# Tuning a nanobody against a Bacillaceae DUF1934 protein

The target is a DUF1934 domain-containing protein from Bacillaceae. The binding site is a largely hydrophobic stretch of beta strands, bordered by loops that carry several glutamates.

Target sequence: MTVETRTSIPVKIHLKTTIDHGEEAETYELTLFGEYYQKEQAAFLKYEELLQEGSIQTVVKVKEQEALILRSGSIKMRLAFDLENEKAGSYEGEYGTLLLTTKTKSLENRKNDSGRLSGKFILKYDLKMQGSIVGTYEMVLEYKEVSE

Starting nanobody (VHH): QVQLVESGGGSVQAGGSLRLSCAASGQTASLFAMGWFRQAPGKEREGVAALNTHLGGKYYADSVKGRFTVSLDNAKNTVYLQMNSLKPEDTALYYCAATGGVDVTPLDPGDMDYWGQGTQVTVSA

Backbone model:
Amino acid sequence: MTVETRTSIPVKIHLKTTIDHGEEAETYELTLFGEYYQKEQAAFLKYEELLQEGSIQTVVKVKEQEALILRSGSIKMRLAFDLENEKAGSYEGEYGTLLLTTKTKSLENRKNDSGRLSGKFILKYDLKMQGSIVGTYEMVLEYKEVSE
Amino acid sequence: QVQLVESGGGSVQAGGSLRLSCAASGQTASLFAMGWFRQAPGKEREGVAALNTHLGGKYYADSVKGRFTVSLDNAKNTVYLQMNSLKPEDTALYYCAATGGVDVTPLDPGDMDYWGQGTQVTVSA
Repeated sequence: MTVETRTSIPVKIHLKTTIDHGEEAETYELTLFGEYYQKEQAAFLKYEELLQEGSIQTVVKVKEQEALILRSGSIKMRLAFDLENEKAGSYEGEYGTLLLTTKTKSLENRKNDSGRLSGKFILKYDLKMQGSIVGTYEMVLEYKEVSE
Repeated sequence: QVQLVESGGGSVQAGGSLRLSCAASGQTASLFAMGWFRQAPGKEREGVAALNTHLGGKYYADSVKGRFTVSLDNAKNTVYLQMNSLKPEDTALYYCAATGGVDVTPLDPGDMDYWGQGTQVTVSA
């Protein structure tokens, strides 16, 4: 194993998730700092959420028609996304592992490579748990290279 | 190792509104579901409204759909129950409950691991 060189770019991340349950919708917003890096034609965003007790580290991997969201720490969750196929995912709780399914409705990835790095990733999907739709999700992730 | 404390109960006339709060403390980050249950005198405890803490799913008993809304404030580890258009039939002791288990039906009291002490809601005609 070679010593890893620094290839990551520090970014400010604004994350907005809207969850539509049919009769109501809720929006969650977070602003935090993280890292952006590229590897083999995929973009990665990595950030950590500090909780009152513990933390959750998230890695978002984005390709042209696919994405993967990995969350670890106080919880463990894997969500995969593909515009053409439903994908299996998992949530590992305290007492067991739950099988999830995603049905991706849209996936947009916009990168501004003029000057400082910035970009916007928009992901819309249905989440199913044990065959039943939990809700319709829209995740909007904006990132900008930290100035100075 | 999770403690749940309810507040916001009280007496109100039919048609009125109340908002219940449930503050969670301890190892709350691993919780999968939280929700509200109620028990009227002489009846079994029943699920009212619940949510998935990290997945965002919401579940309501048919008797409260359109009138009650459950929500979560992650920053405060607090679950709320907004109760509108209250009816005398909503009179009950309301409990907050939670579980870290994932093979659960969120409105099934038998699937919950942690329980609060309850807060009384009384709706007069």

Every structure and effect described here comes from computational prediction, with nothing measured. Numbering runs sequentially along each chain and follows no antibody scheme. All mutations are in the binder, and each design is built on the best one so far, the parent.

## CDR1 and CDR3 along the edge of the site

The first mutation is A29L, at a CDR1 alanine that grazes target Leu51, Glu53, Ser74 and Ile75. Against the parent, it likely loses on binding and is dropped. No reliable pose emerges, so crowding against those target loops is only a guess.

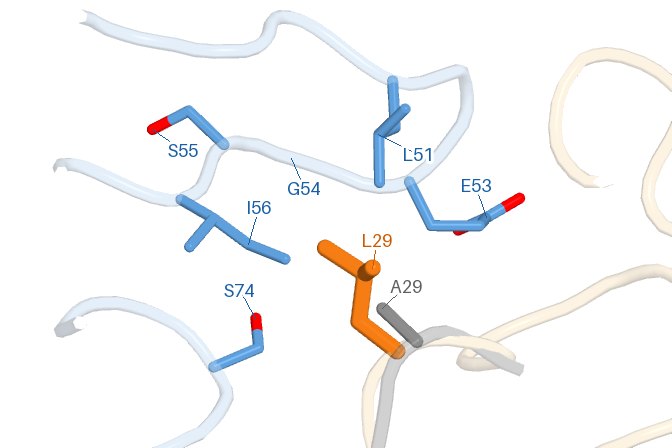
A29L near target Leu51, Glu53 and Ser74, with the old side chain in gray, the new one in orange and target residues in blue. Each close-up shows one of several predicted models, with close polar atoms joined by dashes; a bond that most other predictions lack is treated as absent in the text.

In L31F/V102T, binder Leu31 starts out brushing target Tyr91, while Val102 in CDR3 rests on target Tyr91, Gly96, Thr97 and Leu98. Predicted affinity is maintained, and the parent stays. Phe31 remains peripheral. Thr102 still meets target Tyr91 and Leu98 and hydrogen-bonds to the Gly96 backbone, perhaps offsetting lost packing.

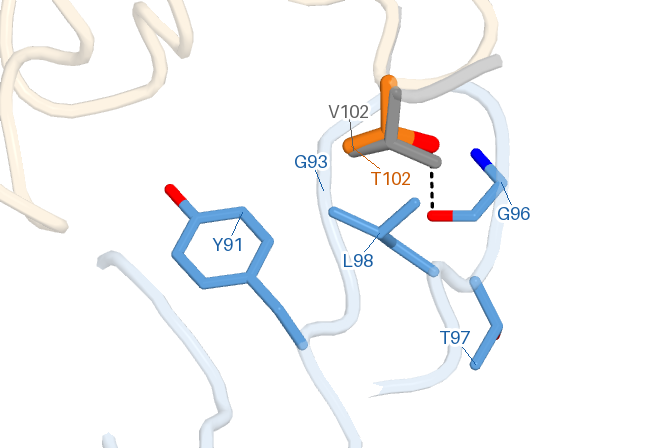
V102T beside target Tyr91, Gly96, Thr97 and Leu98.

## CDR2 and CDR1 over the strands

G57R replaces a CDR2 glycine that only skims target His21, Val134 and Tyr137. If you make this mutation, expected binding goes down, so it is left behind. The pose is uncertain, but a long, charged side chain plausibly suits this mostly nonpolar spot poorly.

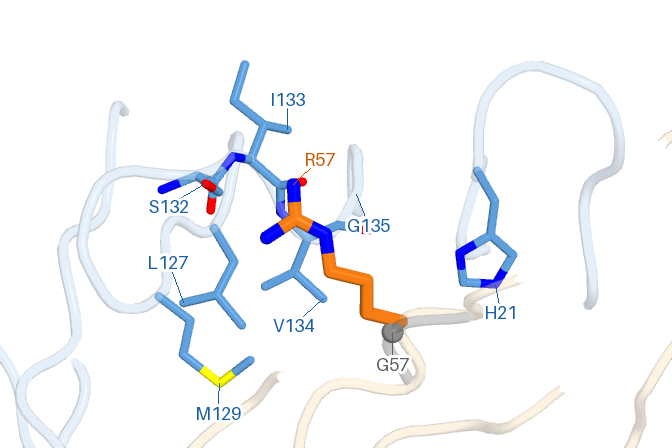
G57R laid onto the parent's pose, near target His21, Met129 and Val134.

F32Y adds a hydroxyl to a CDR1 ring lying against target Tyr91, Leu98 and Met129. It likely binds less well than the parent, which stays. The complex cannot be modelled with confidence, though the hydroxyl may be awkward to accommodate in this particular parent.

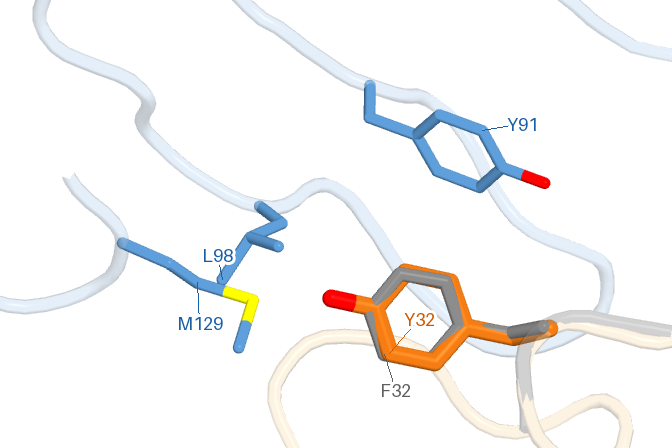
F32Y laid onto the parent's pose, with target Tyr91, Leu98 and Met129.

G57L puts leucine in place of the glycine skimming target His21, Val134 and Tyr137. Predicted affinity improves, making this the parent. Leu57 packs against all three, probably filling space that glycine leaves empty.

Nearby, the backbones of binder Gly56 and Lys58 gain hydrogen bonds to target Tyr28 and His21, respectively. Binder Leu55 stops packing against target Leu100, as does binder Lys58 against target His21, and binder Asn77 loses its hydrogen bond to target Gln52.

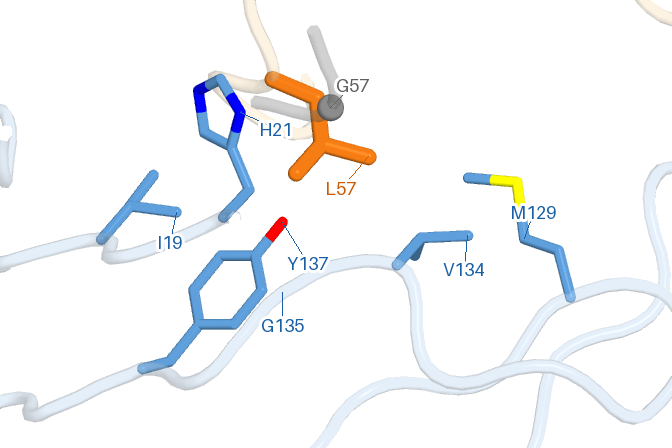
G57L among target Ile19, His21, Val134 and Tyr137.

Next is L55F/G101R. In this parent, Leu55 in CDR2 hydrogen-bonds through its backbone to target Tyr137, and Gly101 in CDR3 hardly reaches target Tyr95. With both mutations, modelled binding goes up sharply, and both are carried forward.

Phe55 keeps the backbone bond and settles against target Met77, Tyr91, Leu100, Leu127 and Met129. Binder Arg101 lies against target Tyr95. Elsewhere, binder Asn77 regains its bond to target Gln52, while binder Val102 loses its packing against target Thr97. A broad ring covering a hydrophobic patch is an appealing explanation, but neither mutation is tested alone.

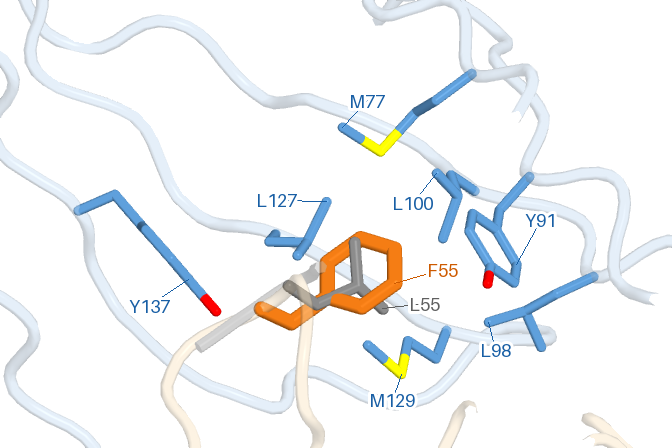
L55F with target Met77, Tyr91, Leu100, Leu127 and Met129.

## The target's Glu94 and Tyr95 loop

G100A adds a methyl to a CDR3 glycine lightly touching target Gly93, Glu94 and Tyr95. Against the parent, it likely ties and is not kept. Ala100 leans on target Tyr95, apparently too small an addition to matter.

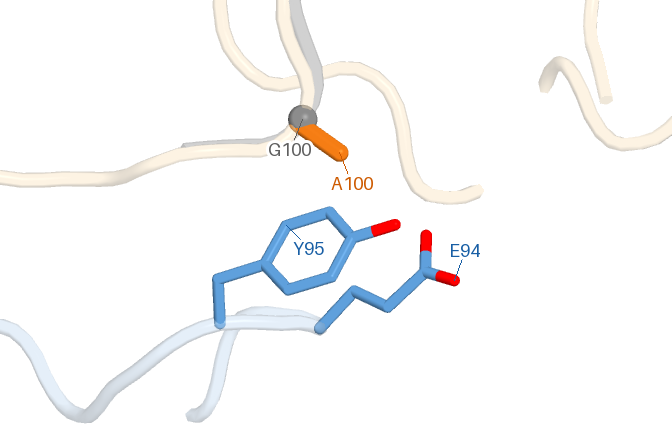
G100A next to target Glu94 and Tyr95.

S30T/L31Q changes two CDR1 residues that graze target Tyr91, with the serine also near target Glu94. Predicted affinity holds level, and the parent is unchanged. Thr30 makes only glancing contacts, while Gln31 hydrogen-bonds to target Glu94. At the rim, such a bond may do little more than replace one to water.

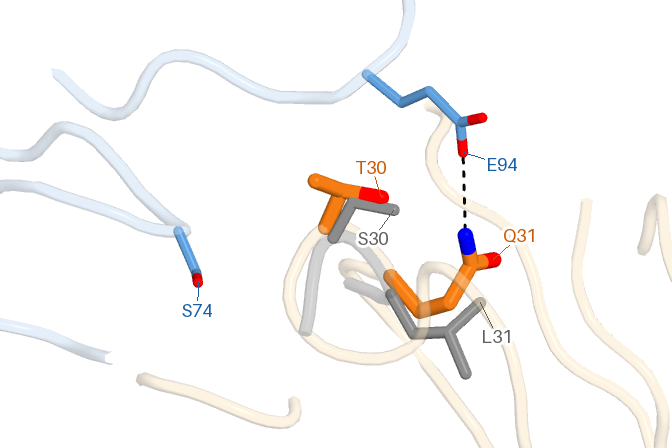
S30T/L31Q near target Ser74 and Glu94.

## CDR2 around target Met129

N52L replaces a CDR2 asparagine that just reaches target Met129. If you make it, expected binding goes up, and this becomes the parent. Leu52 now packs against the methionine. The likely reason is that a nonpolar side chain matches a thioether better than a similarly sized amide does.

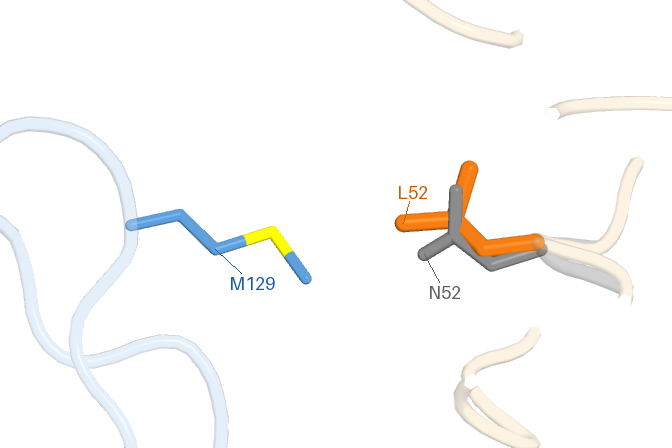
N52L beside target Met129.

F55R removes the binder ring that covers target Met77, Tyr91, Leu100, Leu127 and Met129. Against the parent, it likely loses by a wide margin, so Phe55 stays. There is no dependable pose, but giving up aromatic packing and burying a charge among hydrophobic residues would both be costly.

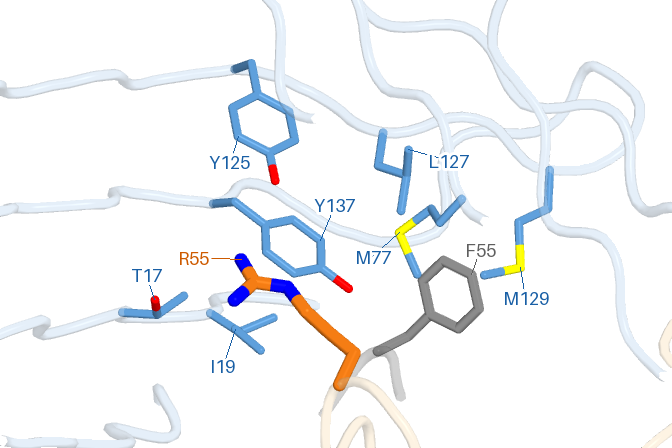
F55R laid onto the parent's pose, near target Met77, Leu127, Met129 and Tyr137.

## CDR3 from target Tyr91 to Leu98

Y114D replaces a CDR3 tyrosine that hydrogen-bonds to target Tyr95. Computed affinity is maintained, and the parent stays. Asp114 makes no lasting contact with the target, which suggests that the original bond contributes little.

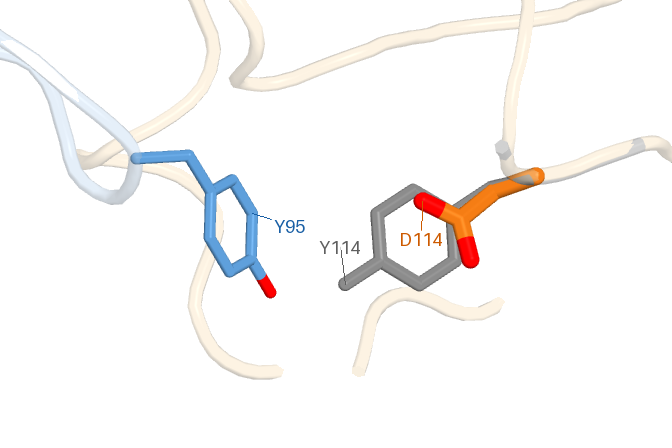
Y114D with target Tyr95.

V102A trims the binder valine resting on target Tyr91, Gly96 and Leu98. Make this change and predicted binding goes down, so valine is retained. Ala102 still meets target Tyr91 and Leu98 but no longer packs against Gly96. Since threonine is tolerated alongside L31F, a branched side chain of about valine's size seems to be what counts.

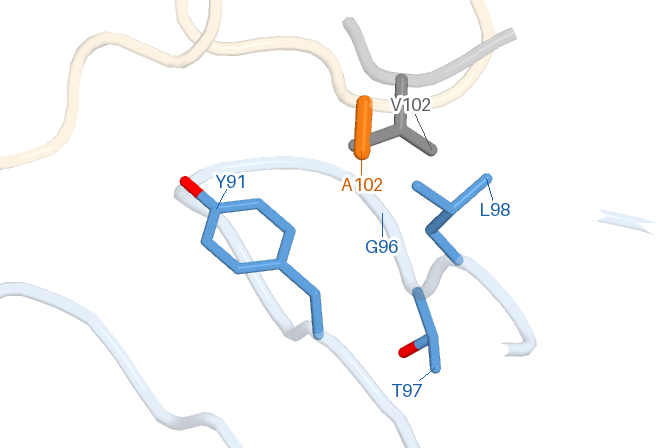
V102A against target Tyr91, Gly96, Thr97 and Leu98.

## Around the hydrophobic patch

A29Y/L57A changes binder Ala29, which grazes target Leu51, Glu53, Ser74 and Ile75, and binder Leu57, which sits against target His21 and Val134. The pair likely loses heavily to the parent and is dropped.

Tyr29 presses on target Ser74, while Ala57 only brushes its surroundings. Binder Lys58 gains packing against target Tyr28, and binder Val102 loses it against target Gly96. Lost bulk at position 57 and added bulk at 29 could both contribute.

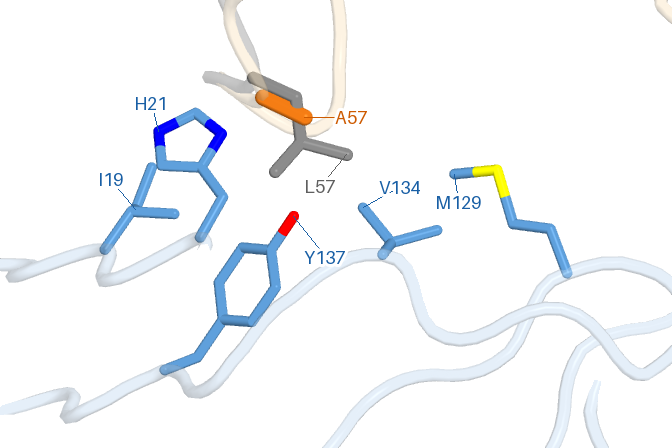
L57A among target Ile19, His21, Val134 and Tyr137.

F32Y comes up in the current parent, where binder Phe32 contacts target Tyr91 and Leu98. Predicted affinity is unchanged, and phenylalanine stays. Tyr32 keeps both contacts. The earlier penalty apparently depends on the rest of the binder, though the contacts do not show why.

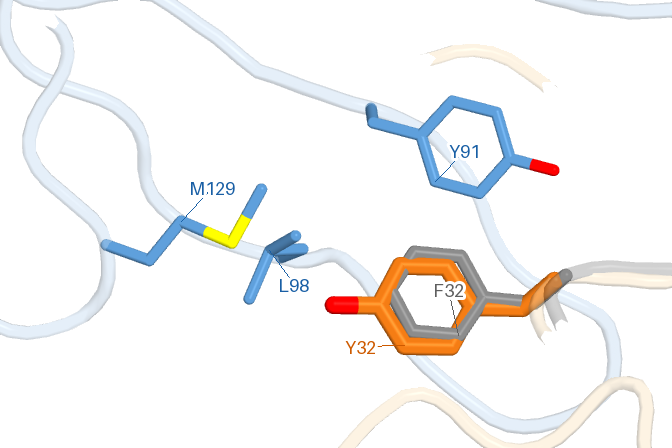
F32Y beside target Tyr91, Leu98 and Met129.

Q27H alters a CDR1 glutamine at the fringe of target Glu94. If you make it, expected binding stays put, as does the parent. His27 has no consistent target contact, and binder Ala29 picks up packing against target Ser74. Position 27 is probably too peripheral to matter much.

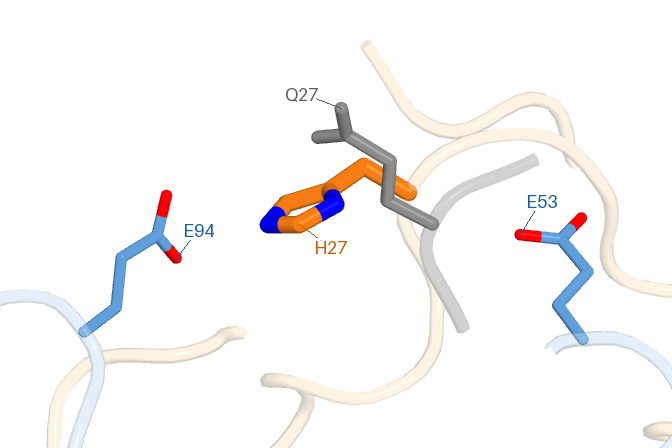
Q27H near target Glu53 and Glu94.

G100A is tried in this parent too, where the glycine grazes only target Tyr95. It likely ties on binding and is not adopted. Ala100 merely skims target Glu94 and Tyr95, so the methyl seems to fit without helping.

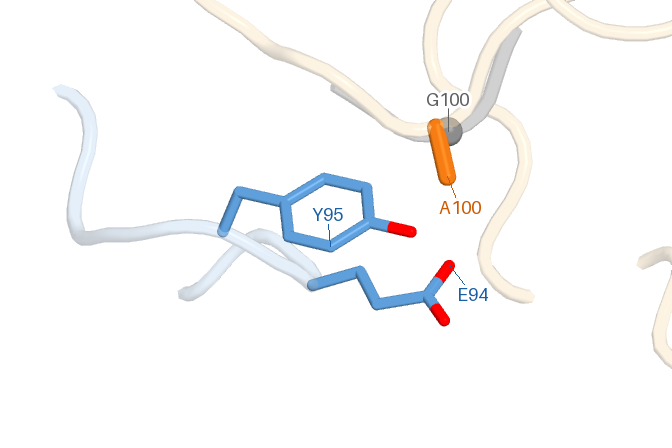
G100A with target Glu94 and Tyr95.

L57G strips away the binder side chain lying against target His21 and Val134. Predicted affinity worsens greatly, and leucine stays. Gly57 retains only a faint touch on target His21, and binder Lys58 loses its backbone hydrogen bond to that histidine. This suggests that the leucine both fills space and holds the neighboring backbone in place.

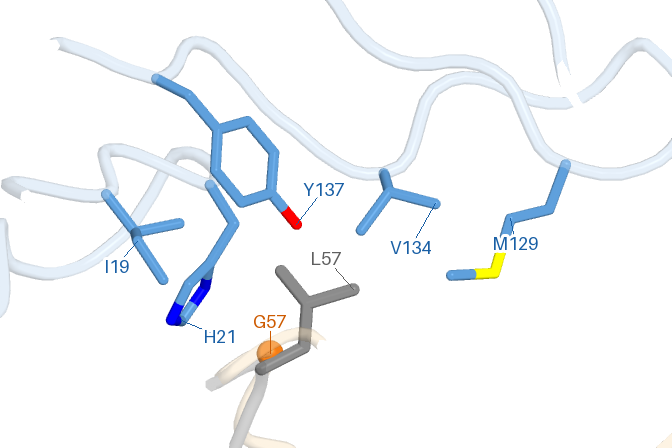
L57G among target Ile19, His21, Val134 and Tyr137.

## The whole interface

The best design is N52L/L55F/G57L/G101R. Its interface is modelled with confidence, and it is predicted to bind far better than the starting nanobody.

Final sequence: QVQLVESGGGSVQAGGSLRLSCAASGQTASLFAMGWFRQAPGKEREGVAALLTHFGLKYYADSVKGRFTVSLDNAKNTVYLQMNSLKPEDTALYYCAATGRVDVTPLDPGDMDYWGQGTQVTVSA

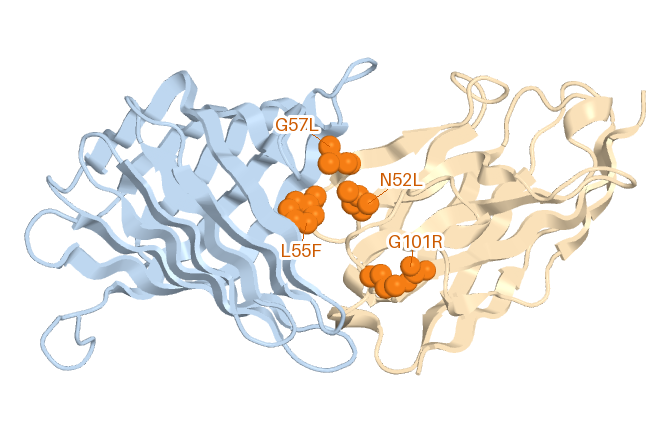
The final complex, with the target in pale blue, the binder in pale orange and the side chains changed from the start as orange spheres.

The predictions favor a hydrophobic CDR2 over the target's strands. That means an aromatic ring at binder position 55 for the patch around target Met77, Leu100 and Leu127, leucine at 57 for target His21 and Val134, and leucine at 52 for target Met129. Hydrogen bonds from the CDR2 backbone and a salt bridge from binder Lys58 to target Glu26 accompany that packing. Over target Tyr91 and Leu98, the predictions favor a valine-sized side chain at binder position 102 and an aromatic one at 32, with phenylalanine the safer choice.

They argue against arginine at binder positions 55 and 57, against shrinking 57 or 102, and probably against bulk at 29. The mutations tried at 27, 30, 31, 100 and 114 leave predicted binding about the same, and the separate contribution of binder Arg101 remains unknown.